# Refining a minibinder against a Tissierella 4Fe-4S domain protein

The target was a 4Fe-4S Mo/W bis-MGD-type domain-containing protein from Tissierella, possibly just one domain of it.

Target sequence: MQCQICPMKCELNIEENKEDNSYKVSGNRCPQGQKYALKEMTEPSRVVFSRVLLDSGPMSRLHVKTDDIVPSYLKDKFIEIIENTRVKAPVSKGAIIIEDIMNTGINVISTRKVNKI

The starting binder, 80 residues long: DYPGYTRVERDRLKNGNIIEIWLRKLKDGTFLAIFVLRDKNGNILREERVKEPFKSIDDVVNENFDRLPDEPISFYMPVQ

Co-folded model of the target and the binder:
């Protein structure tokens, strides 16, 4: 994990102690780097839900979500890509609509089954 | 404010309106939801207090999308 607090951009190392659910941070050159790393480890995990454009379906948009946690700095870019993506019906529930979005290892999957019309 | 509910999403839409999702997690793991649409000044344009609980966050979001078919919206939702 790279610290974003100052221009030095320290490479942080985070070790989890599962016995007491604590984290040990090293590699920081200032106290703010440790605080930054701990905040990132405790921030709520969130998923993007959006809609892609849908051709030949009963509606013009298809509900989708990411299949993994999306860090907040990528949220707006993911939404932009999703909203400009077009797919054709039919689509199965759980089908991958966008594979490996932005080379993150995260997929965008359909949350609905839609039939072709 | 909605007593017992947590605001899990608040975002500004492209048209300047604000969408909010408030959740209350019940003991059985289901969710009560309130969907709030506000104008740019914070005035409530629409408030929908859903009486029946949802089994999952996916169901909450799908219901909100179905209630706002023409809104250019996306949600950034907690997983737990």
């Amino acid at each position: 994990m790279q610290c974003q607090i100052c221009p030095m951009k320290c490479e942080l190392n985070i070790e989890e102690n599962k016995e007491d659910n604590s984290y040990k941070v090293s590699g920081n050159r200032c106290p703010q780097g440790q605080k930054y790393a701990l905040k990132e480890m405790t921030e709520p995990s969130r998923v993007v839900f959006s809609r892609v454009l849908l051709d030949s379906g009963p509606m013009s948009r298809l509900h989708v979500k990411t299949d993994d946690i999306v860090p907040s700095y990528l949220k707006d870019k993911f939404i932009e890509i999703i909203e400009n993506t077009r797919v054709k019906a039919p689509v199965s529930k759980g089908a991958i609509i966008i594979e490996d979005i932005m080379n993150t290892g995260i997929n965008v999957i359909s949350t609905r089954k839609v039939n072709k019309i | 404010d909605y007593p017992g509910y947590t605001r899990v999403e608040r975002d500004r839409l492209k048209n300047g309106n604000i969408i909010e999702i408030w959740l209350r997690k019940l003991k059985d793991g289901t969710f009560l939801a309130i969907f709030v649409l506000r104008d740019k000044n914070g005035n409530i344009l629409r408030e929908e207090r859903v009486k029946e609980p949802f089994k999952s966050i996916d169901d909450v979001v799908n219901e909100n999308f179905d209630r706002l078919p023409d809104e250019p919206i996306s949600f950034y939702m907690p997983v737990q």

The site centred on the target's strand from R46 to R51, with R61, H63, K65, R112 and a helical stretch from S72 to E83 around it. All structures and binding effects described here came from computer prediction, not from experiments. Each variant was built on and compared with the template, the best design up to that point. Edited positions always belong to the binder.

## Variant 1

Changing V to F at position 61, D to Q at 66 and M to E at 77 had a strongly negative predicted effect. No reliable complex emerged. In the template, helix residue V61 and strand residue M77 rested against target F49, while D66 formed a salt bridge with target R112. Crowding that aromatic ring, placing a charge beside it or losing the bridge could each have hurt.

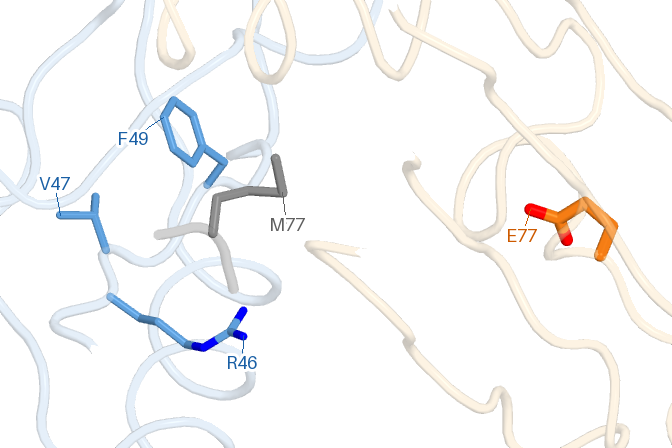
M to E at position 77, overlaid on the template's pose near target R46, V47 and F49, with the old side chain gray, the new one orange and target residues blue. Dashes in these pictures mark polar contacts in a single prediction; the text goes by what most predictions agree on, which may be fewer bonds.

## Variant 2

The edits V to E at position 8, P to Y at 69 and F to I at 75 were predicted to be very damaging, leaving the binding mode uncertain. The original residues had made backbone hydrogen bonds to target R46, R51 and F49, respectively. Side chains do not form those bonds, so the edits may have disturbed the binder's shape.

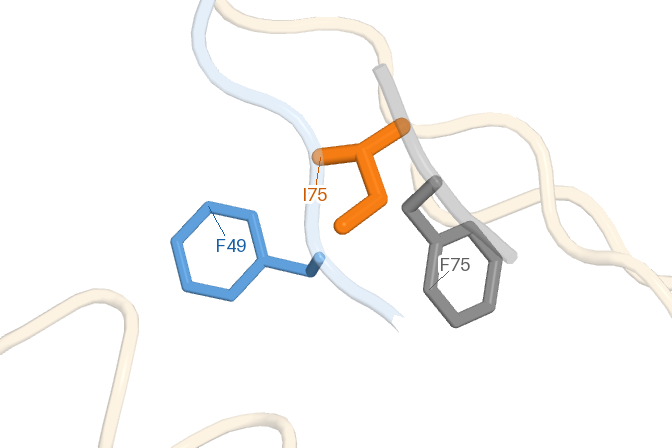
F to I at position 75, overlaid on the template's pose beside target F49.

## Variant 3

Swapping L to I at position 45 left predicted binding essentially unchanged. This strand position had no lasting target contact with either similar side chain, and the edit was not kept.

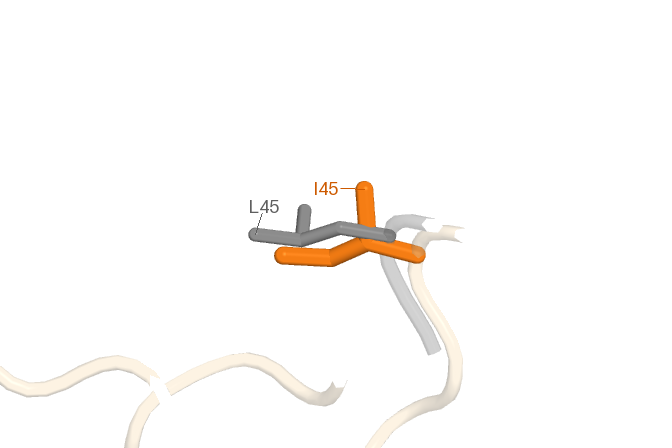
L to I at position 45, with no target residue close enough to show.

## Variant 4

With N to H at position 62 and P to H at 78, predicted binding was much weaker. The binder could not be placed with confidence. N62 had hydrogen-bonded from the helix to target H63 and T111, whereas P78 only grazed target S45 and R46. A bulkier ring might not fit the first site, though the edits were not separated.

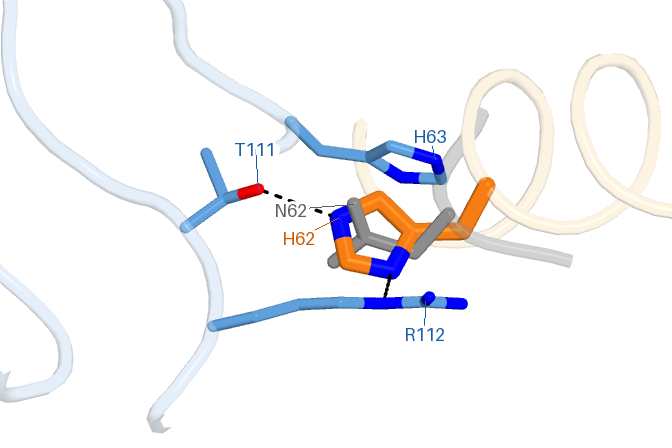
N to H at position 62, with target H63, T111 and R112.

## Variant 5

D to S at position 11 with I to M at 57 was predicted to be advantageous, and this variant became the template. Position 11 stayed off the interface, while M57 lay against target F49 as isoleucine had. Binder D70 gained polar contacts with target S60 and R61, although binder D58 left the F49 ring. Flexible methionine may have allowed a better fit, but neither edit can be credited alone.

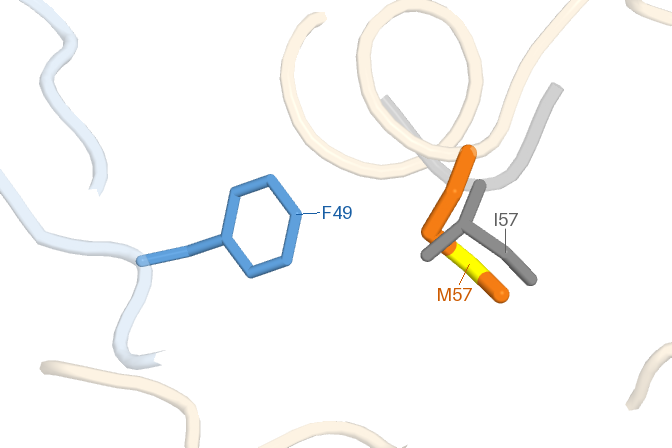
I to M at position 57, beside target F49.

## Variant 6

The predicted effect of F to Y at position 65, E to W at 71 and M to I at 77 was sharply negative. No dependable pose remained. F65 had nestled among target F49, S50, R51 and H63, and the backbone of E71 had bonded to R51. An added hydroxyl, a bulky loop residue or a branched side chain near target F49 might each have upset the fit.

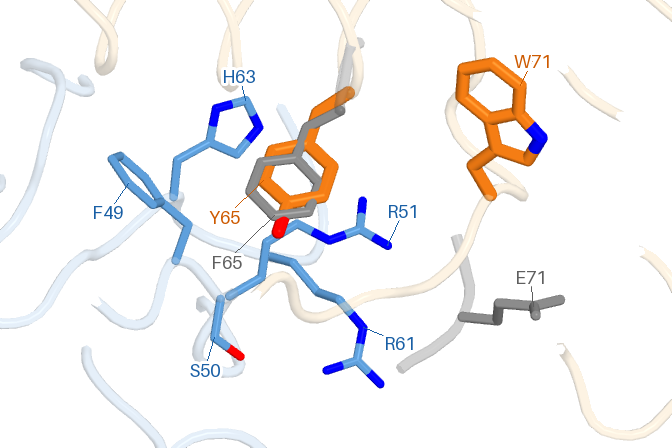
F to Y at position 65 and E to W at 71, with target F49, S50, R51, R61 and H63.

## Variant 7

Shortening E to D at position 9 was predicted to be tolerated, without gain. Neither acid made a persistent target contact from this strand, and the template stayed.

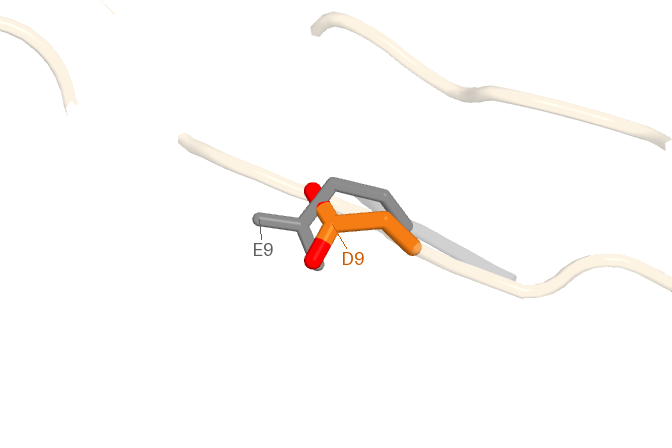
E to D at position 9, with no target residue in drawing range.

## Variant 8

Predicted binding was stronger after R to Y at position 38, N to A at 64 and P to D at 72, and all three were carried forward. Positions 38 and 64 lay off the interface. In the loop, P72 had leaned on target R61 and E83, and D72 now formed a salt bridge with R61. That pairing plausibly outweighed repulsion from E83, though the other edits may have contributed.

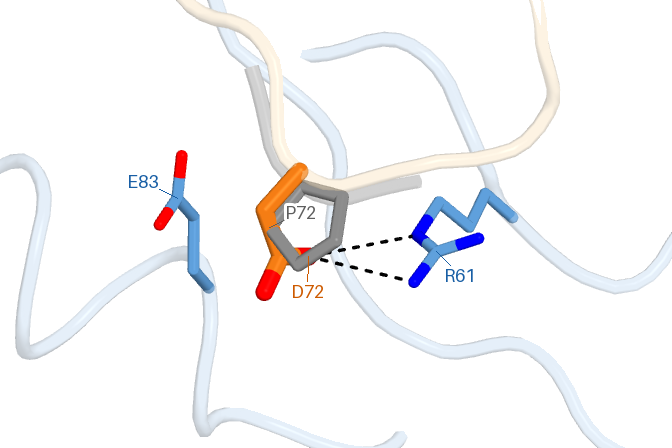
P to D at position 72, with target R61 and E83.

## Variant 9

Combining D to L at position 70 with F to L at 75 was predicted to be highly damaging. Position 70 traded its bonds to target S60 and R61 for a backbone bond to R51. L75 kept the strand pairing with target F49, so any harm from losing the ring was not apparent in its contacts.

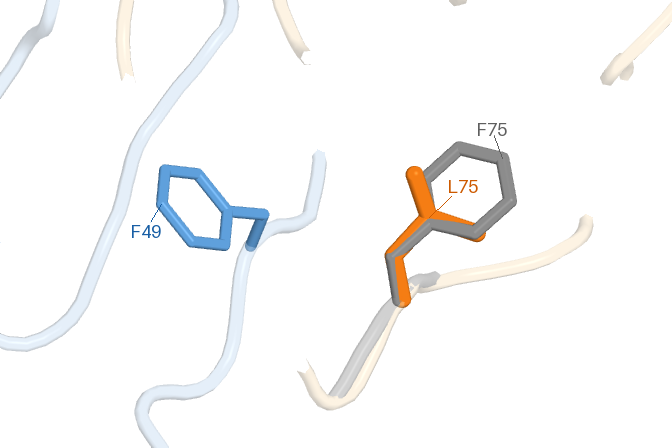
F to L at position 75, beside target F49.

## Variant 10

F to Y at position 65 and Y to I at 76 made predicted binding far weaker. Y65 gained a hydrogen bond to the backbone of target F49 but stopped packing against that residue. Y76 had stretched across target R46, V48 and K75 to hydrogen-bond with the backbone of V70 and S72. Shorter and lacking a hydroxyl, isoleucine lost that reach, a likely contributor to the decline.

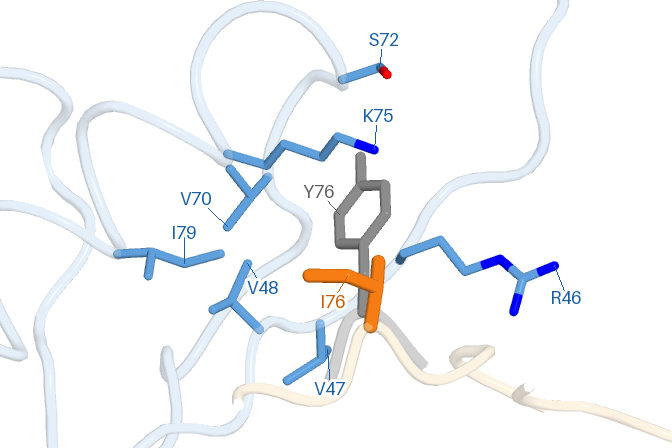
Y to I at position 76, among target R46, V47, V48, V70, S72, K75 and I79.

## Variant 11

For D to E at position 66 and D to Y at 70, the predicted effect was neutral, and neither was kept. E66 preserved the salt bridge to target R112. Y70 made only a backbone bond to target R51, and the salt bridges from binder positions 70 and 72 to target R61 vanished, suggesting they were dispensable here.

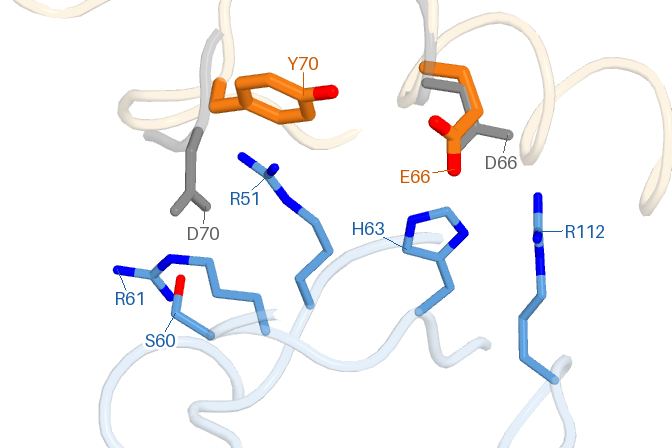
D to E at position 66 and D to Y at 70, with target R51, S60, R61, H63 and R112.

## Variant 12

D to W at position 70 and I to Y at 73 were predicted to be tolerated, leaving the template in place. W70 had no stable target contact, while Y73 lay along target R51 and bonded to it through the backbone. With D70 again replaceable, position 75 became the likelier culprit in variant 9.

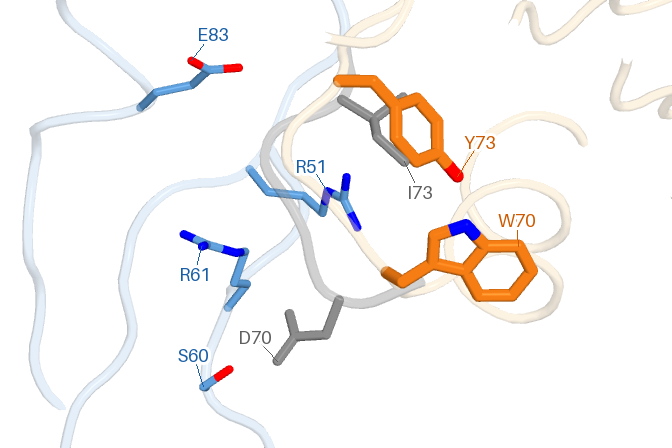
D to W at position 70 and I to Y at 73, with target R51, S60, R61 and E83.

## Variant 13

Trimming I to A at position 73 had a positive predicted effect and gave a new template. Both loop residues only brushed the target. Binder K14 regained an earlier salt bridge to target E83, while binder D70 lost its hydrogen bonds to target S60 and R61. The gain belonged to this single edit, perhaps because the loop settled differently.

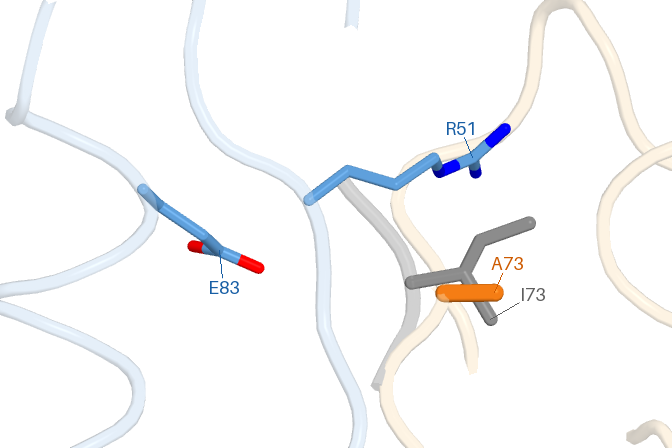
I to A at position 73, near target R51 and E83.

## Variant 14

Predicted binding became much weaker with D to S at position 66, L to T at 68 and F to E at 75. The complex was too uncertain to read new contacts. Serine could not replace the salt bridge to target R112, and the other edits altered residues whose backbones had held target R51 and F49.

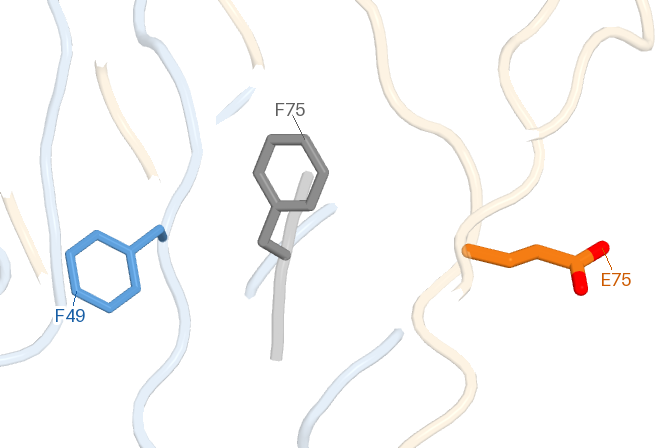
F to E at position 75, overlaid on the template's pose beside target F49.

## Variant 15

Together, E to Y at position 9, S to I at 74 and F to Y at 75 had a large negative predicted effect. Y9 lost a marginal contact with target R46. I74 still touched target I79 but could not make serine's hydrogen bonds to target S50 and E83. Y75 packed against target F49 while binder M57 lost contact with it, suggesting a rearranged hydrophobic cluster.

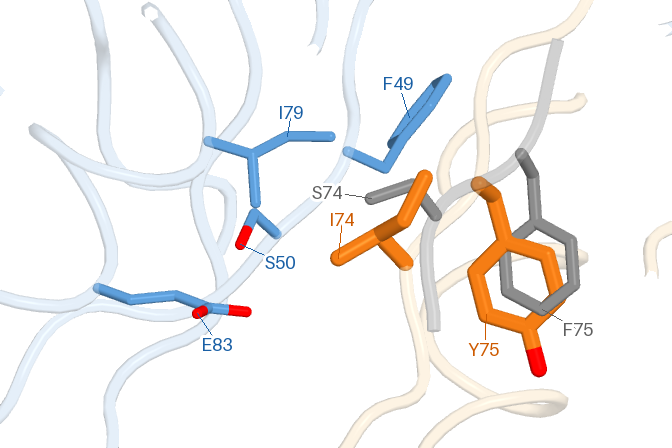
S to I at position 74 and F to Y at 75, with the template overlaid on the variant's pose near target F49, S50, I79 and E83.

## Variant 16

E to D at position 20 and F to L at 54 were predicted to be advantageous, and both entered the template. Neither position contacted the target steadily, before or after. Binder E9 gained a salt bridge to target R46, but the contacts did not explain how the edits brought this about.

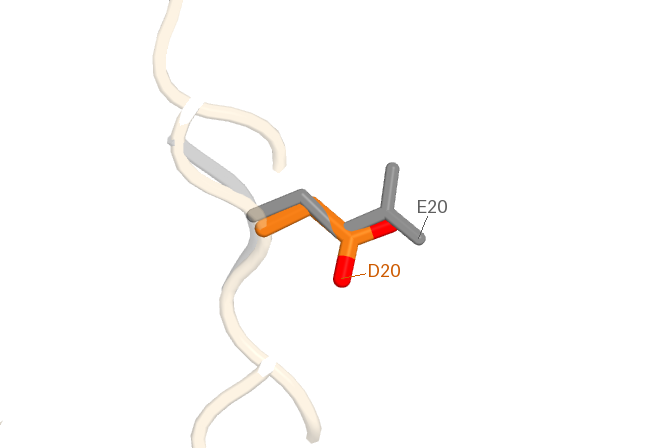
E to D at position 20, with no target residue near enough to draw.

## Variant 17

The pair F to L at position 75 and M to W at 77 was predicted to be severely damaging. Both kept their backbone pairing with target F49 and V47, and W77 still lay against F49. However, binder M57 lost that ring and binder V8 lost its bond to target R46. Bulky tryptophan may have displaced its neighbours, or leucine may have supported the strand poorly.

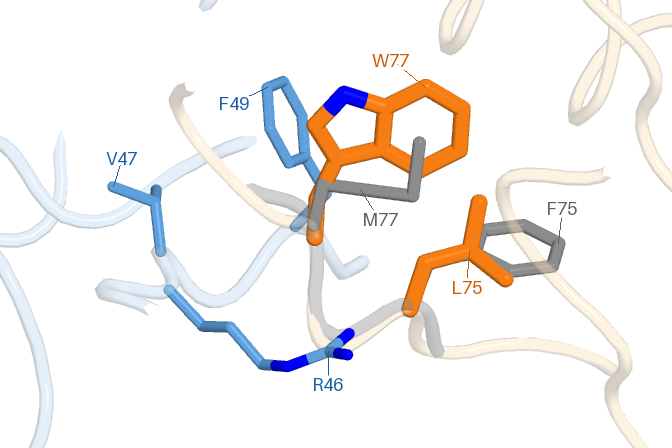
F to L at position 75 and M to W at 77, with target R46, V47 and F49.

## What the predictions favor

The best design was variant 16, which combined the edits of variants 5, 8, 13 and 16. Its interface was modelled confidently, and its predicted binding was far stronger than the starting design's.

Final sequence: DYPGYTRVERSRLKNGNIIDIWLRKLKDGTFLAIFVLYDKNGNILREERVKEPLKSMDDVVNEAFDRLPDEDASFYMPVQ

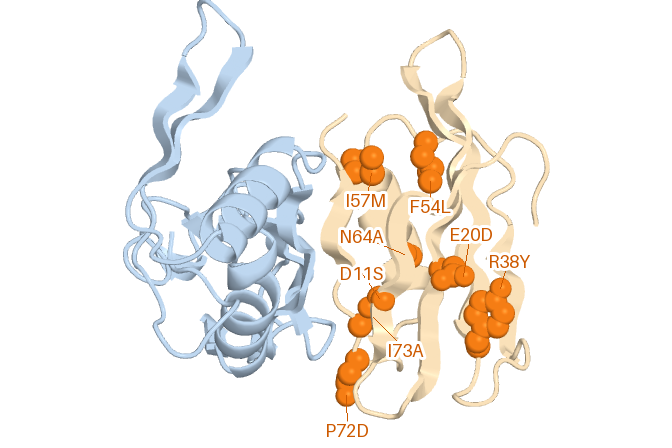
The final complex, with the target pale blue, the binder pale orange and side chains changed from the start as orange spheres.

The predictions favored a binder whose backbone at F75, M77 and V79 paired with target F49, V47 and S45. Hydrophobic binder residues M57, V61, F65 and M77 gathered around target F49. Binder Y76 supplied a long aromatic side chain with a hydrogen-bonding tip, while small polar S74 and N62 bonded to target S50, H63 and T111.

At the rim, acids at binder positions 9, 58, 66 and 72 met target R46, K65, R112 and R61, and binder K14 met target E83. Position 70 accepted varied side chains, and alanine was preferred to isoleucine at 73.

The edits to avoid were those at the centre. Every variant that replaced binder F65, F75 or M77 was predicted to bind far more weakly, as were those altering V61, N62, S74 or Y76, although none of these edits was tested alone.